Mutating a nanobody against the UPF0235 protein CL469_00980

The target was the UPF0235 protein CL469_00980 from an Acidimicrobiaceae bacterium, possibly a single domain of it: MENSCIIEARVIPRAQEQKILLQGEIIKIRITEAPVGGRGNESVCRILAKSLKIPKYLISIRSGHKSKKKRVLIEGLSEHEVKKRLSKLAD

The starting nanobody, numbered sequentially rather than by an antibody convention, was: EVQLVESGGGLVQTGGSLRLSCTASGSLSSFDAMGWYRQVPGTQYELVAGILSSGTALYEDSVKGRFTISRDNAKNTLYLQMNSLKPEDTGMYYCAGWNFSTSASSWGQGTQVTVSS

Backbone model:
């Protein structure tokens, strides 16, 4: 049985710093790049991997490649575990 | 800490094959994810192939259909079968493993793969 999830991430582009926030049920990802294109999507995956402490190859964007609202596959962690780990970063 | 040791690298002609092995000092089952990475000196590490404990495998586009990642828990070894090798596959190949519960990662020392024309 495979523990994986798809999360919805809200990308905040052209920010002064890269940061990930869990605000209620919403996962917000601040990036310094533009909201679309390969560099922005790569930064979303990299920031998630670093925050979740899993290898980046387990994280891929499934839809919303050209949108600030992205659906992101995370392999190896449930949605509950993802949000749990992200809530610890706010503390 | 689980130690990882790669072997099986060497010099091979274009079109040839090599099988890389990565043996763990502890149990491979302690890793939730494992992968093979490669690096040409002066560049960033590049994922070649990854595998989850479930057996799900992921490949870099440039190696799909040519390389196969697998693990043998009885032999405590991760493999990378490399077929139809090209000069651009040349690099130092590293085995890595991640334990999600402890947030620990392990990396081997690398094994050199050189593909000649």
């Amino acid at each position: 049985m495979e523990n994986s999830c798809i999360i919805e991430a809200r990308v905040i582009p052209r920010a002064q710093e890269q940061k990930i926030l869990l605000q209620g049920e919403i996962i917000k990802i601040r990036i310094t790049e533009a909201p679309v294109g390969g560099r922005g999507n790569e930064s979303v995956c990299r920031i998630l991997a670093k925050s979740l402490k899993i290898p980046k190859y387990l994280i891929s964007i499934r839809s919303g490649h050209k949108s600030k609202k992205k659906r992101v596959l995370i392999e190896g962690l449930s949605e509950h575990e993802v949000k749990k780990r992200l809530s610890k970063l706010a503390d | 800490e689980v130690q990882l040791v790669e072997s099986g690298g060497g010099l091979v002609q274009t079109g040839g094959s090599l099988r890389l092995s990565c043996t763990a000092s502890g149990s491979l089952s302690s890793f939730d994810a494992m992968g093979w990475y490669r690096q040409v000196p002066g560049t960033q590490y590049e994922l070649v192939a990854g595998i989850l404990s479930s057996g799900t495998a992921l490949y870099e586009d440039s190696v799909k259909g040519r390389f196969t990642i697998s693990r043998d828990n009885a032999k405590n070894t991760l493999y990378l079968q490399m077929n139809s090798l090209k000069p651009e596959d040349t690099g130092m190949y590293y085995c890595a493993g991640w334990n999600f519960s402890t947030s620990a990662s392990s990396w081997g020392q690398g094994t050199q793969v050189t593909v000649s024309s």

Every structure and every effect on binding described here was predicted by computation, and none was measured.

The first variant combined Gly50Val in CDR2 with Phe100Gln in CDR3, and its predicted affinity was lower than that of the starting design. Gly50 had grazed the target's Tyr57. Phe100 had rested against the target's Ile54, Pro55, Leu58 and Gly76, with its backbone hydrogen-bonded to Arg85. The variant could not be placed on the target with confidence. Valine may have crowded Tyr57, or polar glutamine may have suited the largely nonpolar patch poorly, but the two effects could not be separated.

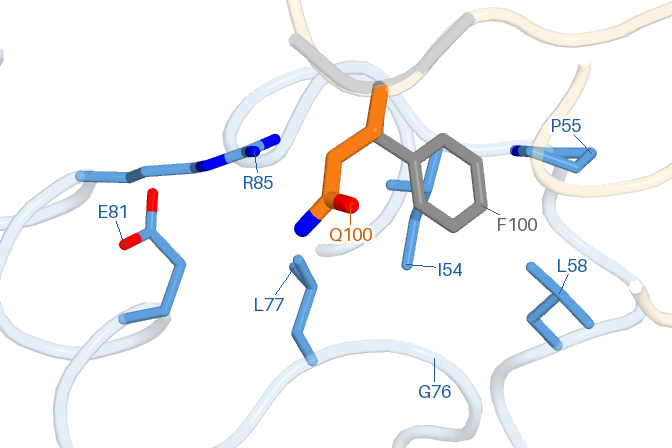
Phe100Gln laid onto the earlier design's pose near target Ile54, Pro55, Leu58 and Arg85, with the old side chain gray, the new one orange and target residues blue. Each close-up shows one of several predicted models, with close polar atoms joined by dashes; the description keeps to bonds found in a majority of the models.

Leu58Ala, in the nanobody's CDR2, also lowered predicted affinity relative to the start. The leucine had lain against the target's Tyr57, and with alanine no reliable complex emerged. A lone methyl group was probably too short to cover the tyrosine ring.

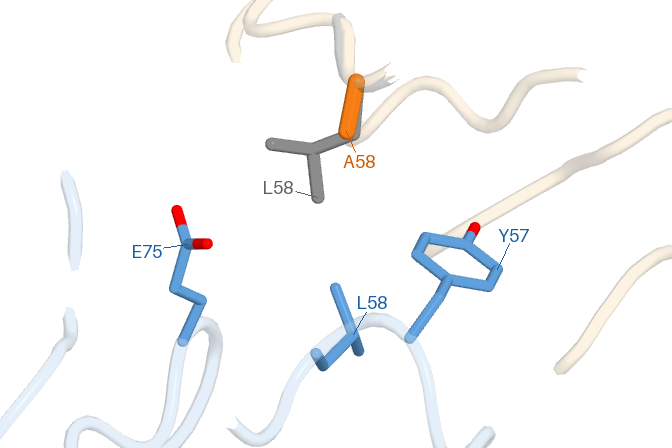
Leu58Ala laid onto the earlier design's pose, with target Tyr57, Leu58 and Glu75.

With Thr56Lys in CDR2, predicted affinity increased. Threonine had formed a hydrogen bond to the target's Glu2, whereas lysine made a salt bridge with Glu75. A long, positively charged side chain appeared to suit this acidic part of the surface. The variant became the best design so far, and Lys56 was carried forward.

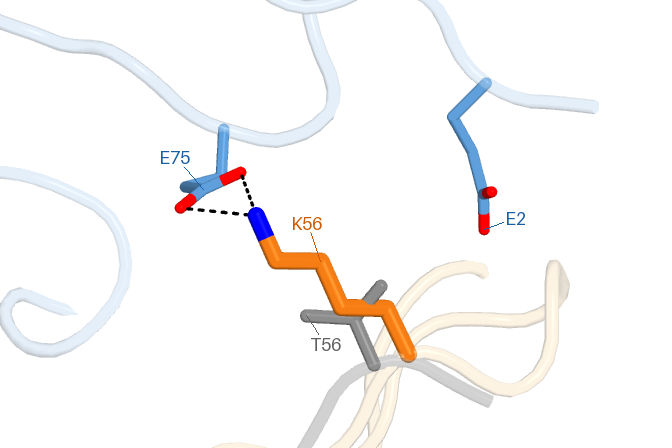
Thr56Lys with target Glu2 and Glu75.

Phe100Glu made the nanobody much less likely to bind, by the model, than the best design so far. The phenyl ring had covered the target's Ile54, Pro55, Leu58 and Gly76, and its replacement left the binding mode uncertain. Although the target's Arg85 was nearby, it had bonded to the backbone of residue 100. Any attraction to it was presumably outweighed by the cost of putting a carboxylate against nonpolar groups.

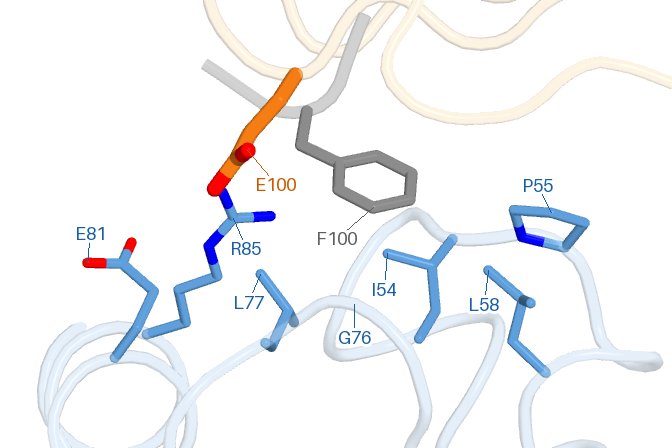
Phe100Glu laid onto the earlier design's pose, with target Ile54, Pro55, Leu58, Glu81 and Arg85.

Predicted affinity fell sharply with Gly35His in CDR1. The glycine had made only glancing contact with the target's Tyr57, and the histidine variant had no dependable placement. A glycine with little contact can still matter because of the room it leaves, and an imidazole ring here may have intruded on the space that Tyr57 needed.

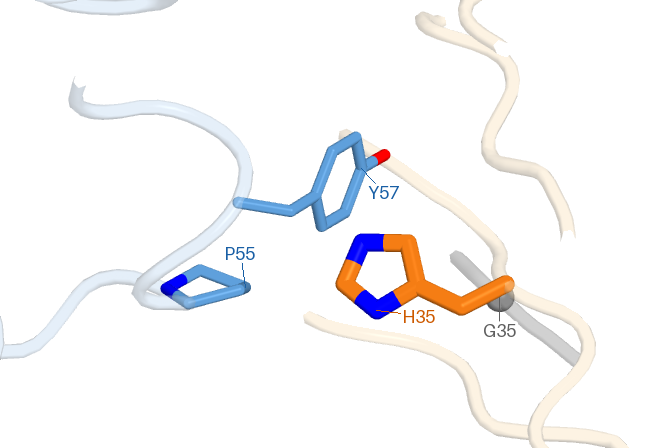
Gly35His with target Pro55 and Tyr57.

Phe100Ala gave a much lower predicted affinity. It removed the ring that had met the target's Ile54, Pro55, Leu58 and Gly76, and the model no longer settled on a complex. Because alanine adds no charge and can offer the same backbone hydrogen bond to Arg85, the result suggested that the patch needed nonpolar bulk.

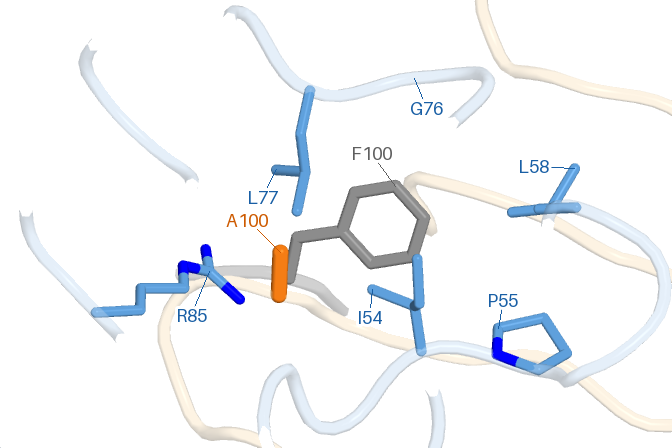
Phe100Ala laid onto the earlier design's pose, with target Ile54, Pro55, Leu58 and Gly76.

The conservative CDR2 mutation Leu52Val decreased predicted affinity. Leucine had sat against the target's Leu58, which the shorter valine only brushed. The nanobody's Lys56 gained some packing against Glu75, but this apparently did not make up for the lost hydrophobic contact.

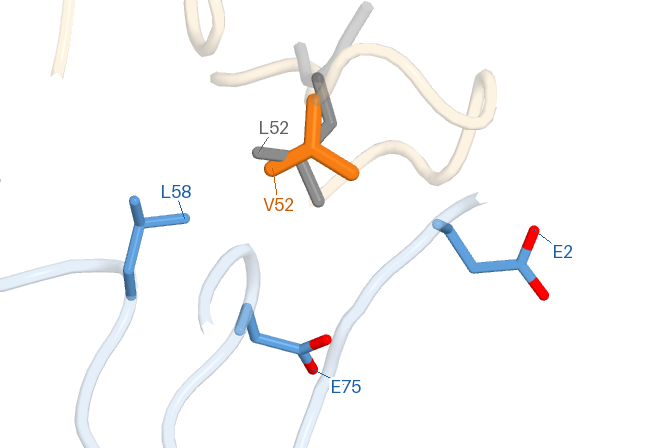
Leu52Val with target Glu2, Leu58 and Glu75.

Leu58His in the nanobody produced a large increase in predicted affinity. Histidine kept the contact that leucine had made with the target's Tyr57 and added a hydrogen bond to Glu75. Its flat ring, with polar nitrogens at the edge, seemed well matched to a site between an aromatic residue and an acid. Elsewhere, the nanobody's Ala33 now met the target's Pro55, and the backbone of Ile51 hydrogen-bonded to Tyr57, suggesting a closer overall fit. This variant, carrying Lys56 and His58, became the best design so far.

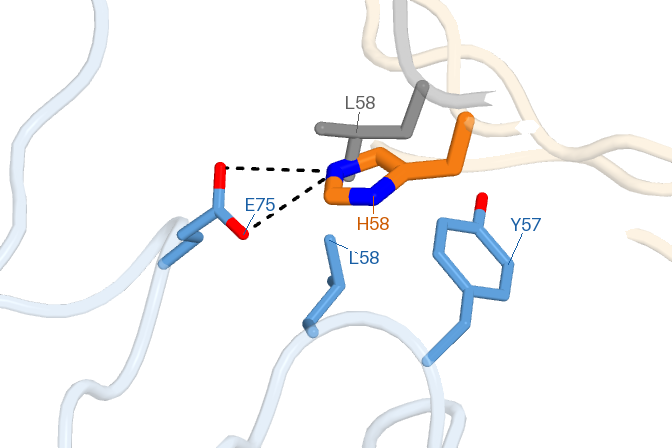
Leu58His with target Tyr57, Leu58 and Glu75.

Gly50Tyr left the nanobody far less likely to bind, by the model, than this new best design. Where glycine had just reached the target's Tyr57, there was now a large aromatic side chain, and no trustworthy complex was found. Lack of room was the likeliest explanation.

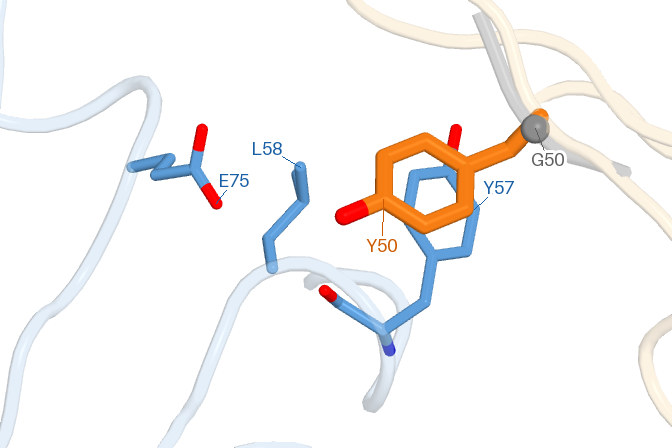
Gly50Tyr laid onto the earlier design's pose, with target Tyr57, Leu58 and Glu75.

Predicted affinity was also much lower with Gly50Asn. The light contact with the target's Tyr57 again gave way to an uncertain binding mode, although asparagine is much smaller than tyrosine and more polar. Together with the earlier valine variant, which had carried a second mutation, these results suggested that position 50 had little space for a side chain.

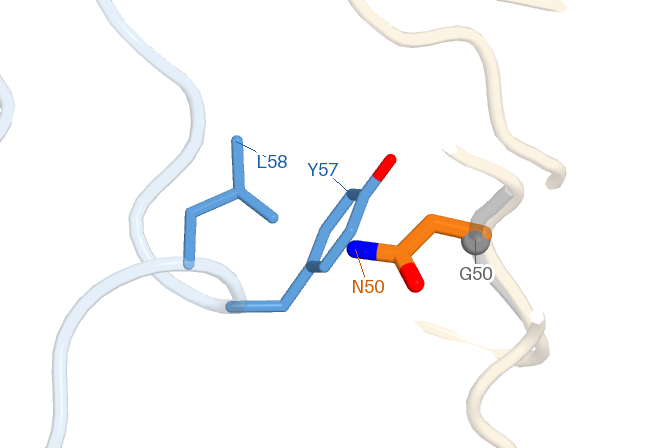
Gly50Asn laid onto the earlier design's pose, with target Tyr57 and Leu58.

Ala104Ser in CDR3 left predicted affinity essentially unchanged. Neither residue made a persistent contact with the target, so the added hydroxyl had no evident partner there. The mutation was not kept.

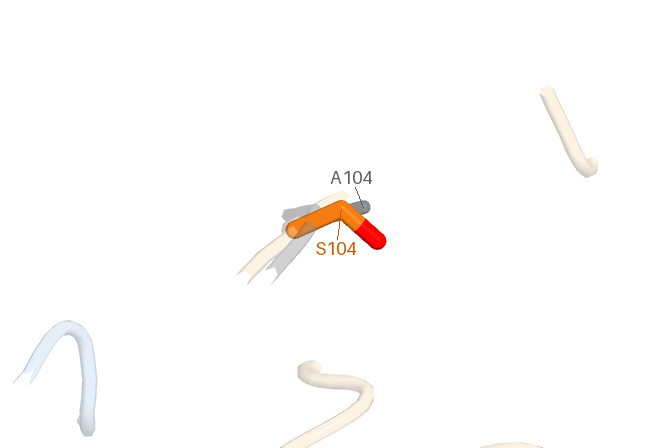
Ala104Ser, with no target residue close enough to be drawn.

For Phe100Tyr, predicted affinity decreased steeply. In the best design so far, phenylalanine contacted the target's Ile54, Pro55, Leu58, Gly76 and Leu77. Tyrosine retained Ile54, Gly76 and Leu77, along with the backbone hydrogen bond to Arg85, but lost Pro55 and Leu58. The hydroxyl may have been difficult to accommodate in these nonpolar surroundings, shifting the ring off part of the patch.

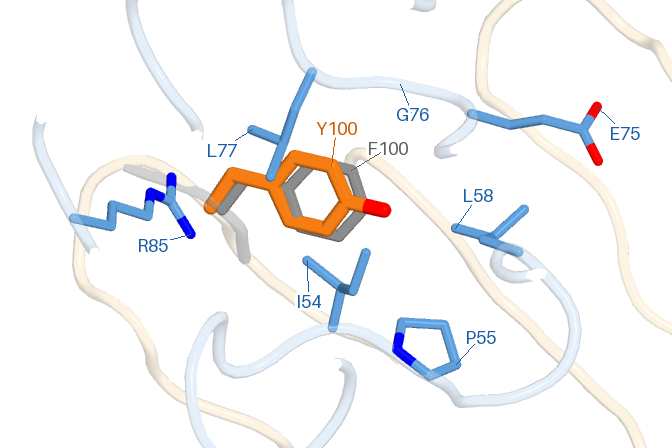
Phe100Tyr with target Ile54, Pro55, Leu58, Gly76 and Leu77.

The His58Tyr variant was about as likely to bind, by the model, as the best design so far. Like histidine, tyrosine lay against the target's Tyr57 and hydrogen-bonded to Glu75. It also packed against the target's Leu58 and Glu75, with no clear benefit. Either ring seemed able to supply the packing and hydrogen bond that this site favored, and His58 was retained.

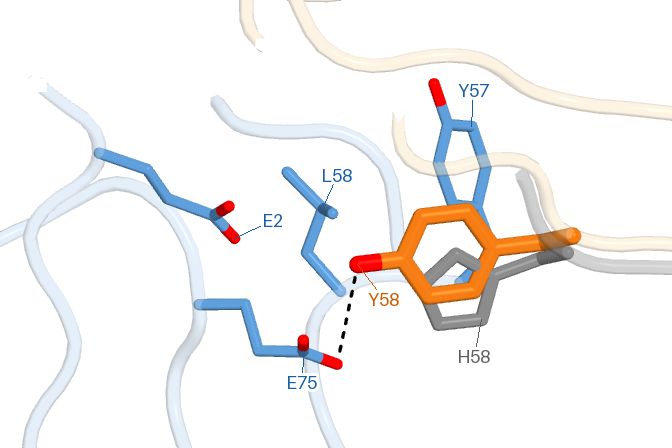
His58Tyr with target Tyr57, Leu58 and Glu75.

His58Glu lowered predicted affinity greatly. The histidine's contact with the target's Tyr57 and its hydrogen bond to Glu75 were replaced by a poorly defined interface. Glutamate has no ring, normally cannot donate a side-chain hydrogen bond, and would probably have been repelled by Glu75.

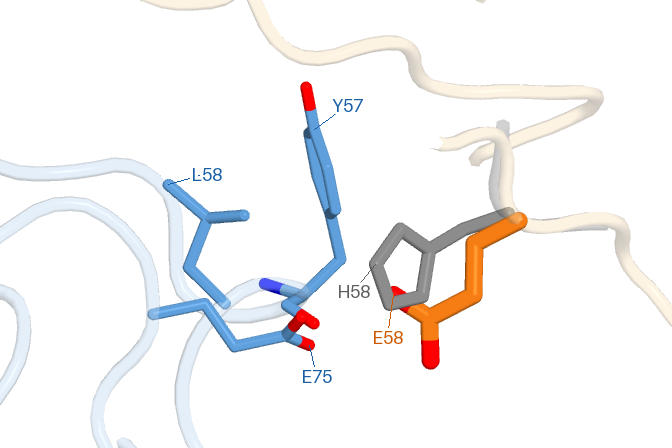
His58Glu with target Tyr57, Leu58 and Glu75.

Leu52Trp and His58Met, made together in CDR2, gave a far lower predicted affinity. The nanobody's Leu52 had contacted the target's Leu58, while His58 had engaged Tyr57 and Glu75. The model could not place the double mutant reliably. Tryptophan may have been too bulky, and methionine could not reproduce the hydrogen bond to Glu75, but neither mutation was tested alone.

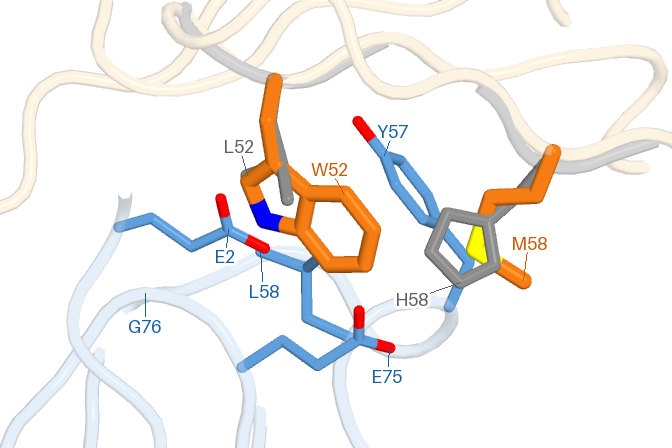
Leu52Trp and His58Met laid onto the earlier design's pose, with target Glu2, Tyr57, Leu58 and Glu75.

With Trp98Glu in CDR3, the nanobody became much less likely to bind, by the model. The indole ring had rested on the target's Ile54 and Pro55, and without it no convincing complex formed. As at position 100, exchanging a broad hydrophobic surface for a charge probably left this patch poorly covered.

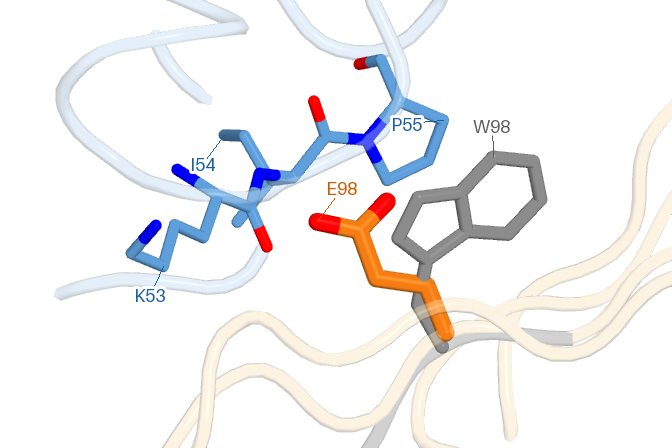
Trp98Glu laid onto the earlier design's pose, with target Lys53, Ile54 and Pro55.

Predicted affinity stayed about the same with Phe100Leu. Leucine kept the contacts with the target's Ile54, Leu58 and Gly76 and the backbone hydrogen bond to Arg85, while giving up Pro55 and Leu77. The nanobody's Ala33 also lost touch with Pro55, and Ser103 gained a hydrogen bond to Arg85. Position 100 therefore seemed to need a sizeable, fully nonpolar side chain, though not necessarily an aromatic one. Phe100 stayed in the design.

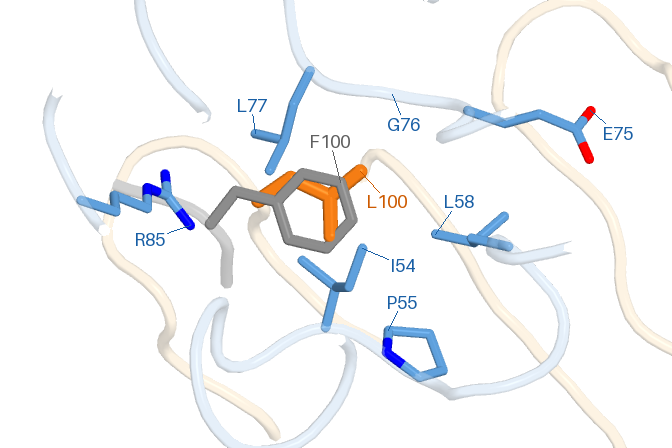
Phe100Leu with target Ile54, Pro55, Leu58, Gly76 and Leu77.

Combining Lys56Arg in CDR2 with Ser103Glu in CDR3 gave a higher predicted affinity than the best design so far. Lysine had paired with the target's Glu75, whereas arginine, with its broader charged group, formed salt bridges to both Glu2 and Glu75. Ser103 had touched the target's Lys53. Glutamate kept that contact, lay against Arg85 and formed a salt bridge with it, although it also came close to the like-charged Glu81. Better charge matching probably explained the gain, but the share due to each mutation was unknown. Both were kept.

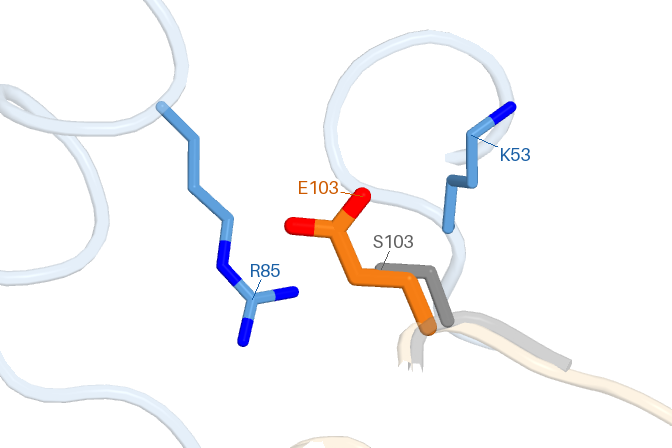
Ser103Glu with target Lys53 and Arg85.

This variant was the best design overall. It differed from the start by Thr56Arg, Leu58His and Ser103Glu, had a much higher predicted affinity, and its interface was modelled with confidence. Its sequence was: EVQLVESGGGLVQTGGSLRLSCTASGSLSSFDAMGWYRQVPGTQYELVAGILSSGRAHYEDSVKGRFTISRDNAKNTLYLQMNSLKPEDTGMYYCAGWNFSTEASSWGQGTQVTVSS

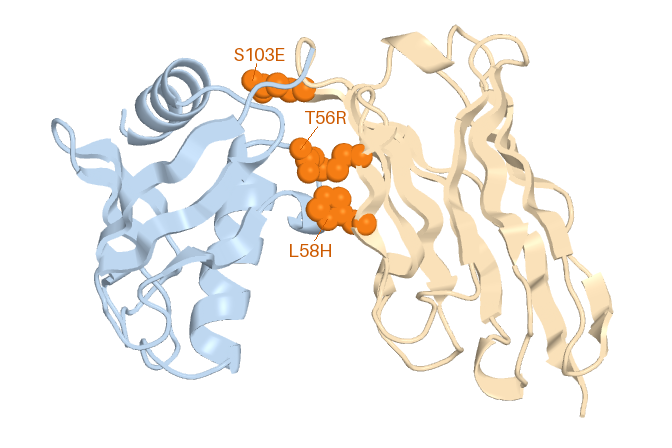
The final complex, with the target pale blue, the nanobody pale orange and the side chains that differ from the start as orange spheres.

The predictions favored a binder that covered the target's nonpolar patch around Ile54, Pro55, Leu58, Gly76 and Leu77. In the nanobody, this meant tryptophan at position 98, phenylalanine or leucine at 100 and leucine at 52. The target's Tyr57 was held by the backbones of Met34 and Ile51, by framework Leu47 and by residue 58, where histidine or tyrosine could also hydrogen-bond to Glu75. Around this core, the model favored a positive side chain at 56, facing the target's Glu2 and Glu75. Glutamate at 103, facing Lys53 and Arg85, was favored only as tested, together with Arg56.

The predictions argued against replacing the nanobody's Gly35 or Gly50, which probably left room for Tyr57, and against trimming residue 52 to valine or residues 58 and 100 to alanine. They also disfavored acidic side chains at 58, 98 and 100, and even the single added hydroxyl of tyrosine at 100.